Researcher: Which surface of the target, UniProt Q58428, does this antibody Fv cover?
The target sequence is SGGKDINYIEVNYEIKKGSLFPPGFVDCNENISYNDEVVLIKDDTFLGIGRALMSGFEMKKAKHGALVNIRNVKS
The starting antibody is VH: QITLKESGPTLVKPTQTLTLTCSFSGFSLTTSGMGVGWIRQPPGKALEWLALIDWDDDKYHTTSLKTRLTISKDTSKNQVVLTMTNMDPVDTATYYCAREYYDFWSGSDAFDIWGQGTTVTVSS VL: ELVLTQPPSVSAAPGQKVTISCSGSSSNIENNYVSWYQQLPGTAPKLLIYENNKRPSGIPDRFSGSKSGTSATLGITGLQTGDEADYYCGTWDTYLRAYVFGGGTELTVL

Predicted complex (target, then binder):
Amino acid sequence: SGGKDINYIEVNYEIKKGSLFPPGFVDCNENISYNDEVVLIKDDTFLGIGRALMSGFEMKKAKHGALVNIRNVKS
Amino acid sequence: QITLKESGPTLVKPTQTLTLTCSFSGFSLTTSGMGVGWIRQPPGKALEWLALIDWDDDKYHTTSLKTRLTISKDTSKNQVVLTMTNMDPVDTATYYCAREYYDFWSGSDAFDIWGQGTTVTVSS
Amino acid sequence: ELVLTQPPSVSAAPGQKVTISCSGSSSNIENNYVSWYQQLPGTAPKLLIYENNKRPSGIPDRFSGSKSGTSATLGITGLQTGDEADYYCGTWDTYLRAYVFGGGTELTVL
Repeated sequence: SGGKDINYIEVNYEIKKGSLFPPGFVDCNENISYNDEVVLIKDDTFLGIGRALMSGFEMKKAKHGALVNIRNVKS
Repeated sequence: QITLKESGPTLVKPTQTLTLTCSFSGFSLTTSGMGVGWIRQPPGKALEWLALIDWDDDKYHTTSLKTRLTISKDTSKNQVVLTMTNMDPVDTATYYCAREYYDFWSGSDAFDIWGQGTTVTVSS
Repeated sequence: ELVLTQPPSVSAAPGQKVTISCSGSSSNIENNYVSWYQQLPGTAPKLLIYENNKRPSGIPDRFSGSKSGTSATLGITGLQTGDEADYYCGTWDTYLRAYVFGGGTELTVL
């Protein structure tokens, strides 16, 4: 979308605190950097906040390991 | 029954290239979620992960040895080959291959089946 | 300089309980699944625990795993002399893009 400057990560499930792994990942801003604060969304709905464990470019290709440390989930 | 077996030379000279083959049966690297990794263990020391190749031919190497390691597979022969260049006496170790089982749904992985290991001595 | 730190050795009497710790960081233990491996003397390692706390078929329930923050723990109850082995934690490290093992813990049953 037009929100390329926002550190978004799109997921396919309702998240909880913990980790986002590749099977739950849909898409992201590829310009996210390691250790950036990120917003997690599903169907354009804000779900929570996390910290990137790799770059957005790397997230799009990753098969192993956690992508995001999910720190806060919207209640 | 799933098995893996390491083969290759047991003695190499410093600076030579080591080539090890992992021959396995009971699974295929064409199956999603399957991988084969190499782990070594110097005498009396800890396990050290070296490299991994998965079903999609993605390859991973320990950072400190990345320039010395090459990993490849031949899925028709159920074999994975590890090549390590410029061997040194400190590389003397038992080398294991092991199946990496990747749970495609959760994203977890583990080395669930190991070979018996092959001991490689690097000496002049 | 180990990424995952374990005590070098632990000991306890037959029938007793022991715990083995594994300390790491946010790029590994905190955010990734932890596995434990048992290496009996003269043998290849064997998977003991996966996904932090799950046991493969054939592993008795006196072996257990847990994780809190950047630390994981292997618990062994009802110790037997056959449990004398080296124990390793292992996990993916997202930052290194590599699998890492701890330094290992030698269990002695006295």

Modeller: It covers a patch made mostly of loops. The heavy chain, HC, meets target K63 and H64, while the light chain, LC, extends over target H64 to A66 and out to S19, F21, Y34, L53 and N69. Numbering is sequential along each chain. All structures and binding effects here are computed, not measured.

Researcher: The first round swaps HC W to I at position 105, HC S to W at position 106 and LC R to H at position 97. What happens?

Modeller: Predicted affinity is about unchanged, so the start remains the running best. LC H97 gains contact with target M54 and a hydrogen bond to E58, but HC I105 loses a faint touch on target P23, and HC W106 only grazes the surface. Gains and losses may cancel.

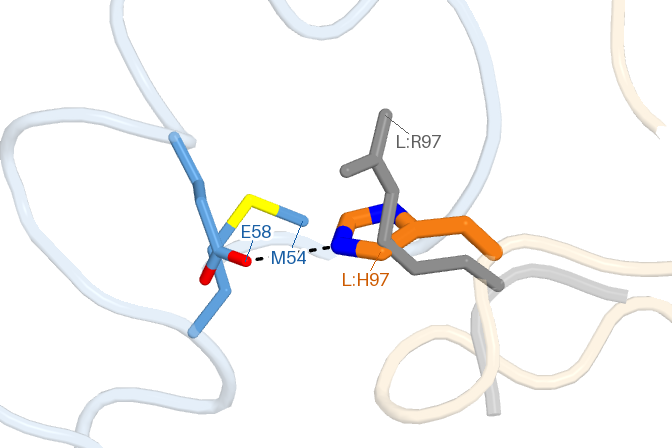
LC R to H at position 97 beside target M54 and E58, with the old side chain gray, the new orange and the target blue. These views use one predicted model apiece and draw its polar contacts as dashes; a bond that most other predictions lack is treated as absent in the text.

Researcher: What about HC D to Y at position 54, LC E to D at position 51 and LC T to S at position 94?

Modeller: Predicted affinity increases greatly, and all three carry forward. HC Y54 rests against target H64 and hydrogen-bonds to it, where aspartate hardly reached. LC S94 keeps the bond to target A66's backbone but loses contact with L53, and LC position 51 stays off the target. HC Y102 shifts its backbone bond from target K63 to G65, and HC W105 settles onto target P23. No swap can be credited alone.

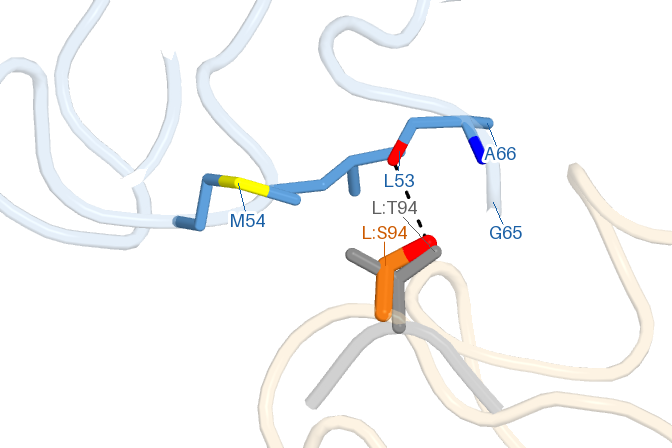
LC T to S at position 94, with target L53, M54, G65 and A66.

Researcher: And HC Y to D at position 54, LC S to Y at position 27 and LC L to K at position 96?

Modeller: Computed binding stays level, so none is kept. LC Y27 lies against target Y34 and L53, which serine only skimmed, perhaps offsetting the lost bond from HC Y54 to target H64. LC position 96 makes no steady contact either way.

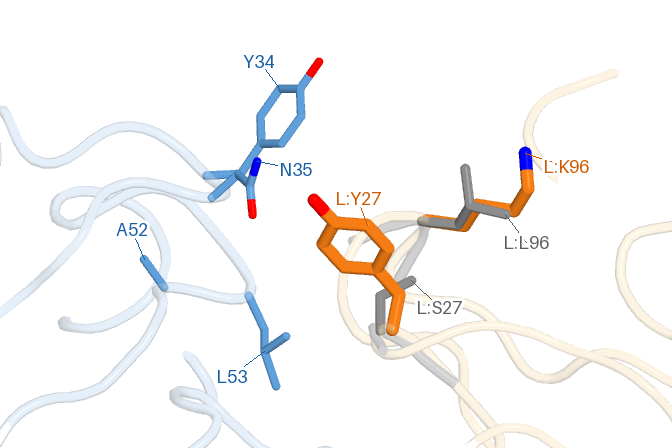
LC S to Y at position 27 and L to K at position 96, with target Y34 and L53.

Researcher: Suppose HC Y to D at position 54 and LC L to K at position 96 come with HC L to H at position 52.

Modeller: The predicted effect is slightly positive, making this the running best. HC H52 presses against target H64, which leucine only brushed, while HC D54 lets go of it. The histidine may make up for the departed tyrosine.

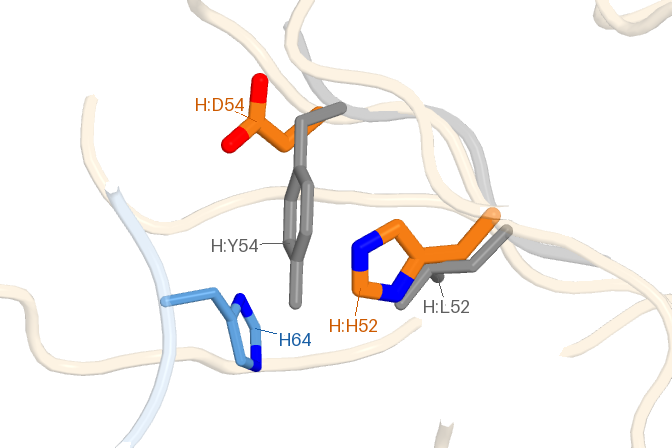
HC Y to D at position 54 and L to H at position 52, around target H64.

Researcher: How do HC D to M at position 109 and LC N to F at position 32 fare?

Modeller: Computed binding goes down sharply, and both are dropped. The old residues hydrogen-bond to target H64 and the A66 backbone, respectively, and neither hydrophobic side chain is suited to that job. That explanation is only an inference, because this variant cannot be placed reliably on the target.

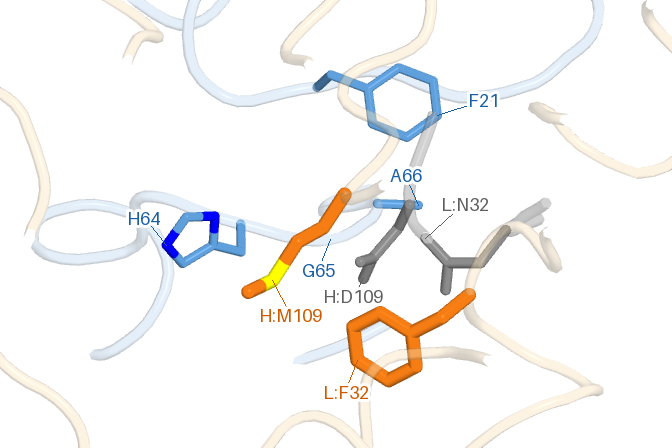
LC N to F at position 32 and HC D to M at position 109, with target F21, H64, G65 and A66.

Researcher: What follows from HC swaps of H to L at position 52, W to Y at position 55 and G to S at position 107?

Modeller: The predicted effect is neutral, and the running best stands. HC L52 loosens the contact with target H64, while HC S107 reaches target F21 better than glycine does. HC position 55 has no steady contact before or after.

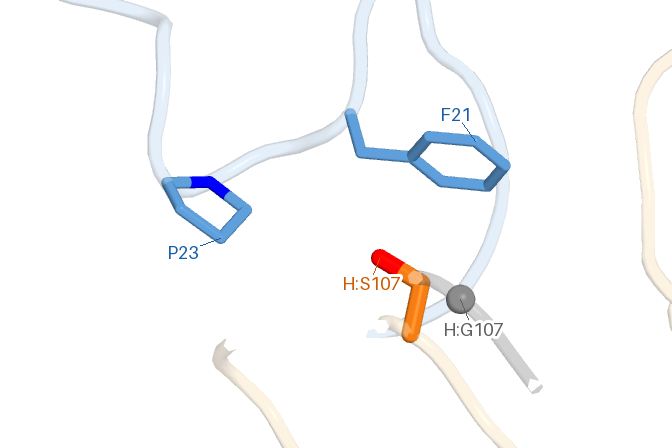
HC G to S at position 107, with target F21 and P23.

Researcher: What about HC Y to K at position 102 with LC S to F at position 26?

Modeller: Predicted affinity probably decreases, so neither stays. LC F26 spreads over target Y34, R51, L53 and N69, far beyond serine's reach. HC K102 hydrogen-bonds to target H64 and the K63 backbone, but gives up tyrosine's packing against H64 and its bond to the G65 backbone. Losing that ring may outweigh the added surface.

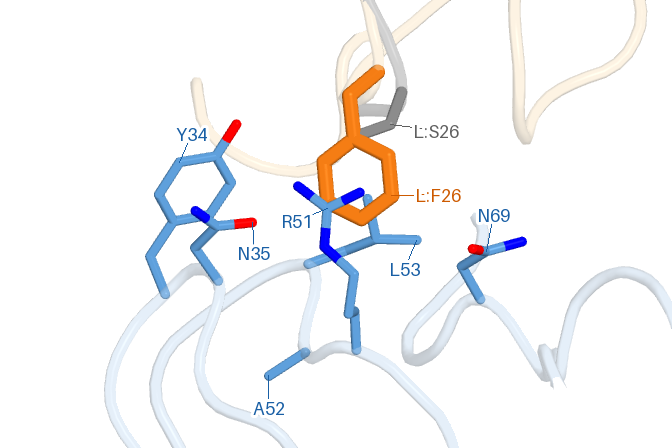
LC S to F at position 26, with target Y34, R51, L53 and N69.

Researcher: And HC H to L at position 52 with HC W to H at position 55?

Modeller: Computed binding goes up, and both join the running best. The contacts do not explain it: HC L52 eases away from target H64, HC position 55 still has no steady partner, and LC R97 loses its packing against target E58.

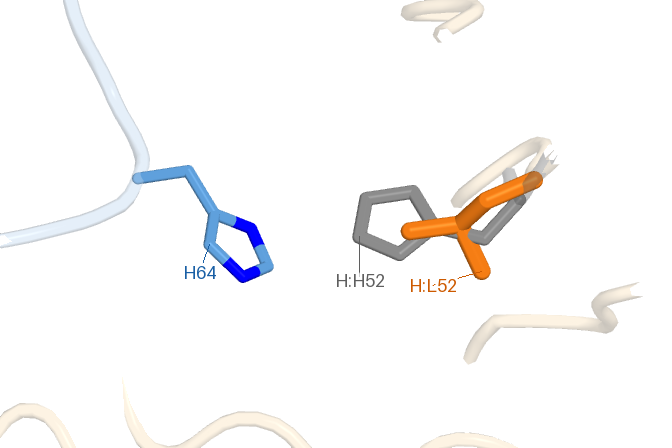
HC H to L at position 52, beside target H64.

Researcher: This round has HC F to Y at position 104 and HC W to Y at position 105. What is the result?

Modeller: Predicted affinity holds steady, and the swaps are set aside. The new rings cover target P22 and P23 as the old ones do, with HC Y104 also reaching target K63. Aromatic faces sit well against proline, which may explain the tolerance.

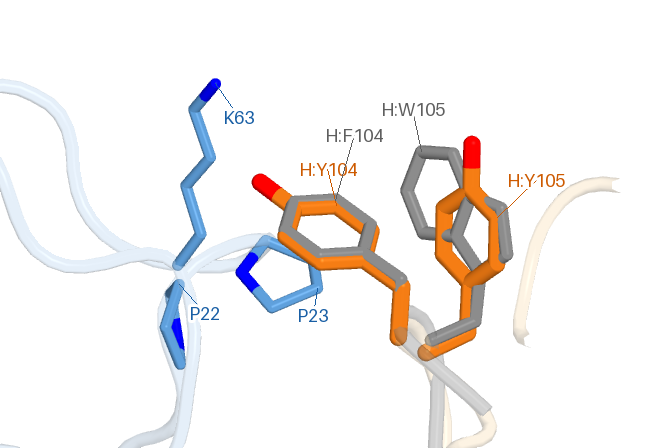
HC F to Y at position 104 and W to Y at position 105, with target P22, P23 and K63.

Researcher: What does HC H to F at position 55 do alone?

Modeller: Computed binding is essentially the same, so histidine stays. Neither ring has a steady contact with the target.

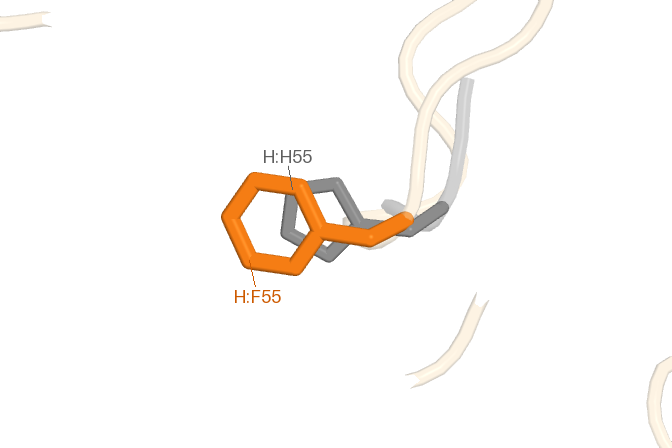
HC H to F at position 55, with no target residue near enough to draw.

Researcher: How about LC N to Y at position 31 and LC W to S at position 92?

Modeller: The predicted effect is strongly negative, and both are discarded. LC Y31 keeps its backbone bond to target S19 and adds a hydrogen bond to N69, but loses asparagine's side-chain bond and packing with S19. LC S92 loses tryptophan's cover over target H64 and G65, presumably because it is too small. Either swap, or both, could be responsible.

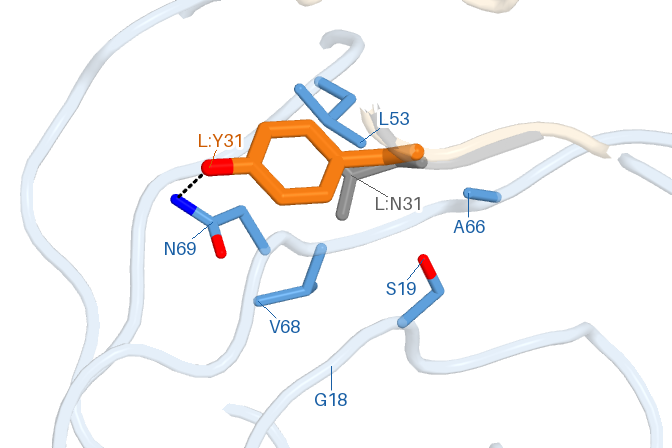
LC N to Y at position 31, with target S19, L53 and N69.

Researcher: And HC H to Y at position 55 alone?

Modeller: Predicted affinity increases slightly, and tyrosine carries forward. The gain belongs to this swap, yet contacts offer no reason, since neither residue steadily engages the target.

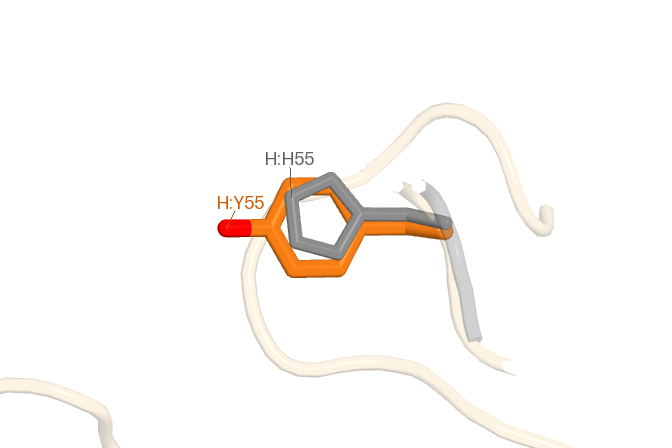
HC H to Y at position 55, with no target residue close enough to show.

Researcher: What comes of HC F to Y at position 104 with HC W to R at position 105?

Modeller: Computed binding goes down, leaving the running best in place. Packing against target P22 and P23 fades to glancing contact with P23. Because HC Y104 is tolerated beside HC Y105, arginine is the likelier cause, its flexible, charged side chain being a poor match for proline.

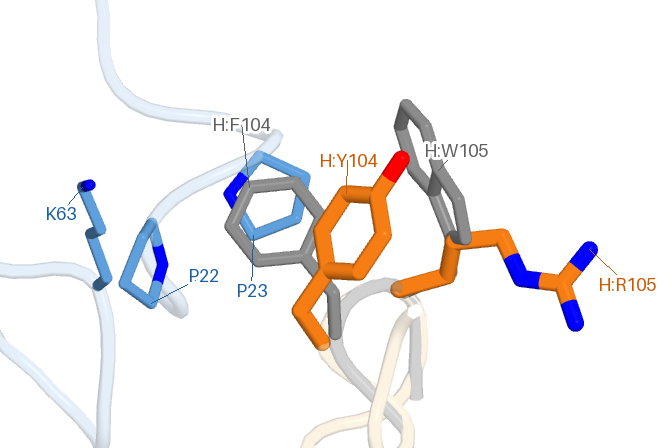
HC F to Y at position 104 and W to R at position 105, with target P22, P23 and K63.

Researcher: And HC F to W at position 104 with HC W to Y at position 105?

Modeller: The predicted effect is slightly negative, so neither is kept. The target prolines stay covered, and HC W104 adds contact with target K63, so the contacts show no clear loss. Tryptophan may be a little bulky there.

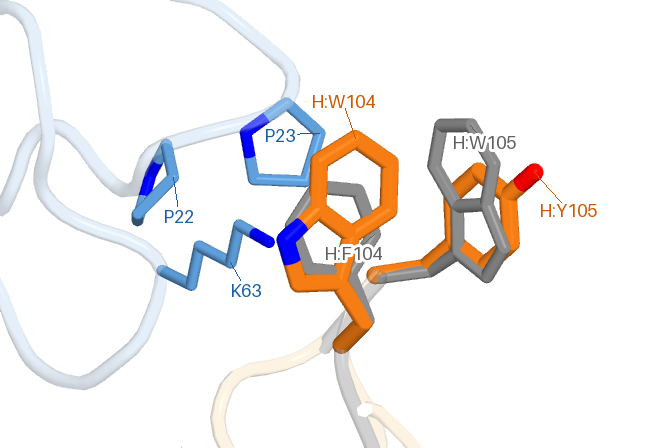
HC F to W at position 104 and W to Y at position 105, with target P22, P23 and K63.

Researcher: What does HC D to L at position 109 do?

Modeller: Predicted affinity decreases, and aspartate stays. Leucine touches target H64 but cannot hydrogen-bond to it, and HC Y102 loses its bond to the target G65 backbone. New contacts from HC D54 and Y55 to target K63 do not compensate. Together with the methionine round, this suggests that H64 wants a polar partner here.

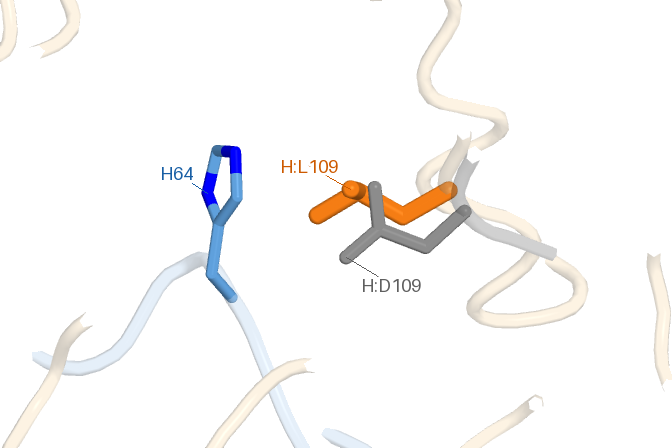
HC D to L at position 109, beside target H64.

Researcher: Which design is best overall?

Modeller: It carries HC W to Y at position 55, plus LC E to D at position 51, T to S at position 94 and L to K at position 96. HC positions 52 and 54 are back to their starting residues. Its predicted affinity is far above the start's, and its interface is confidently modelled.
Its sequence is VH: QITLKESGPTLVKPTQTLTLTCSFSGFSLTTSGMGVGWIRQPPGKALEWLALIDYDDDKYHTTSLKTRLTISKDTSKNQVVLTMTNMDPVDTATYYCAREYYDFWSGSDAFDIWGQGTTVTVSS VL: ELVLTQPPSVSAAPGQKVTISCSGSSSNIENNYVSWYQQLPGTAPKLLIYDNNKRPSGIPDRFSGSKSGTSATLGITGLQTGDEADYYCGTWDSYKRAYVFGGGTELTVL

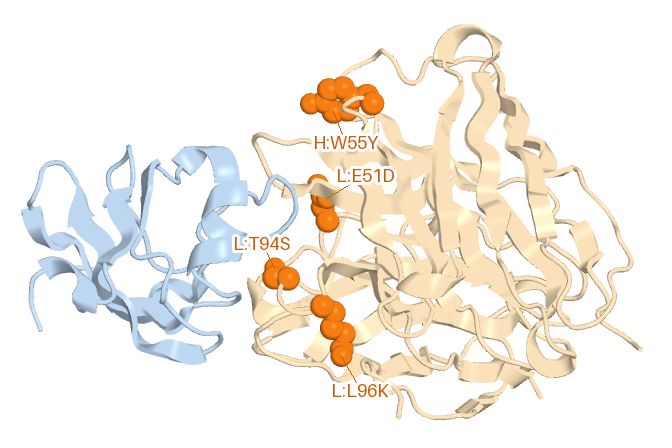
The final complex, with the target pale blue, the binder pale orange and side chains that differ from the start as orange spheres.

Researcher: So what does this target want from a binder?

Modeller: The predictions favor surrounding target H64 with hydrogen-bonding acids, HC E100 and D109, and aromatic rings, HC Y102 and LC W92. Charges pair up nearby, HC D56 and D58 with target K63 and LC R97 with target E58. Small polar residues suit the loops, with LC N31 bonding to target S19, and LC N32 and S94 to the target A66 backbone. Aromatic HC F104 and W105 cover the target prolines, and LC Y95 meets target Y34. Tyrosine is mildly favored at HC position 55 without steady contact.

They disfavor a hydrophobic residue at HC position 109, arginine at HC position 105, and enlarging LC N31 while shrinking LC W92. Extra aromatic contact near target Y34 and L53 brings no predicted gain in the combinations tried, so the predictions favor preserving the hydrogen bonds and rings around target H64 first.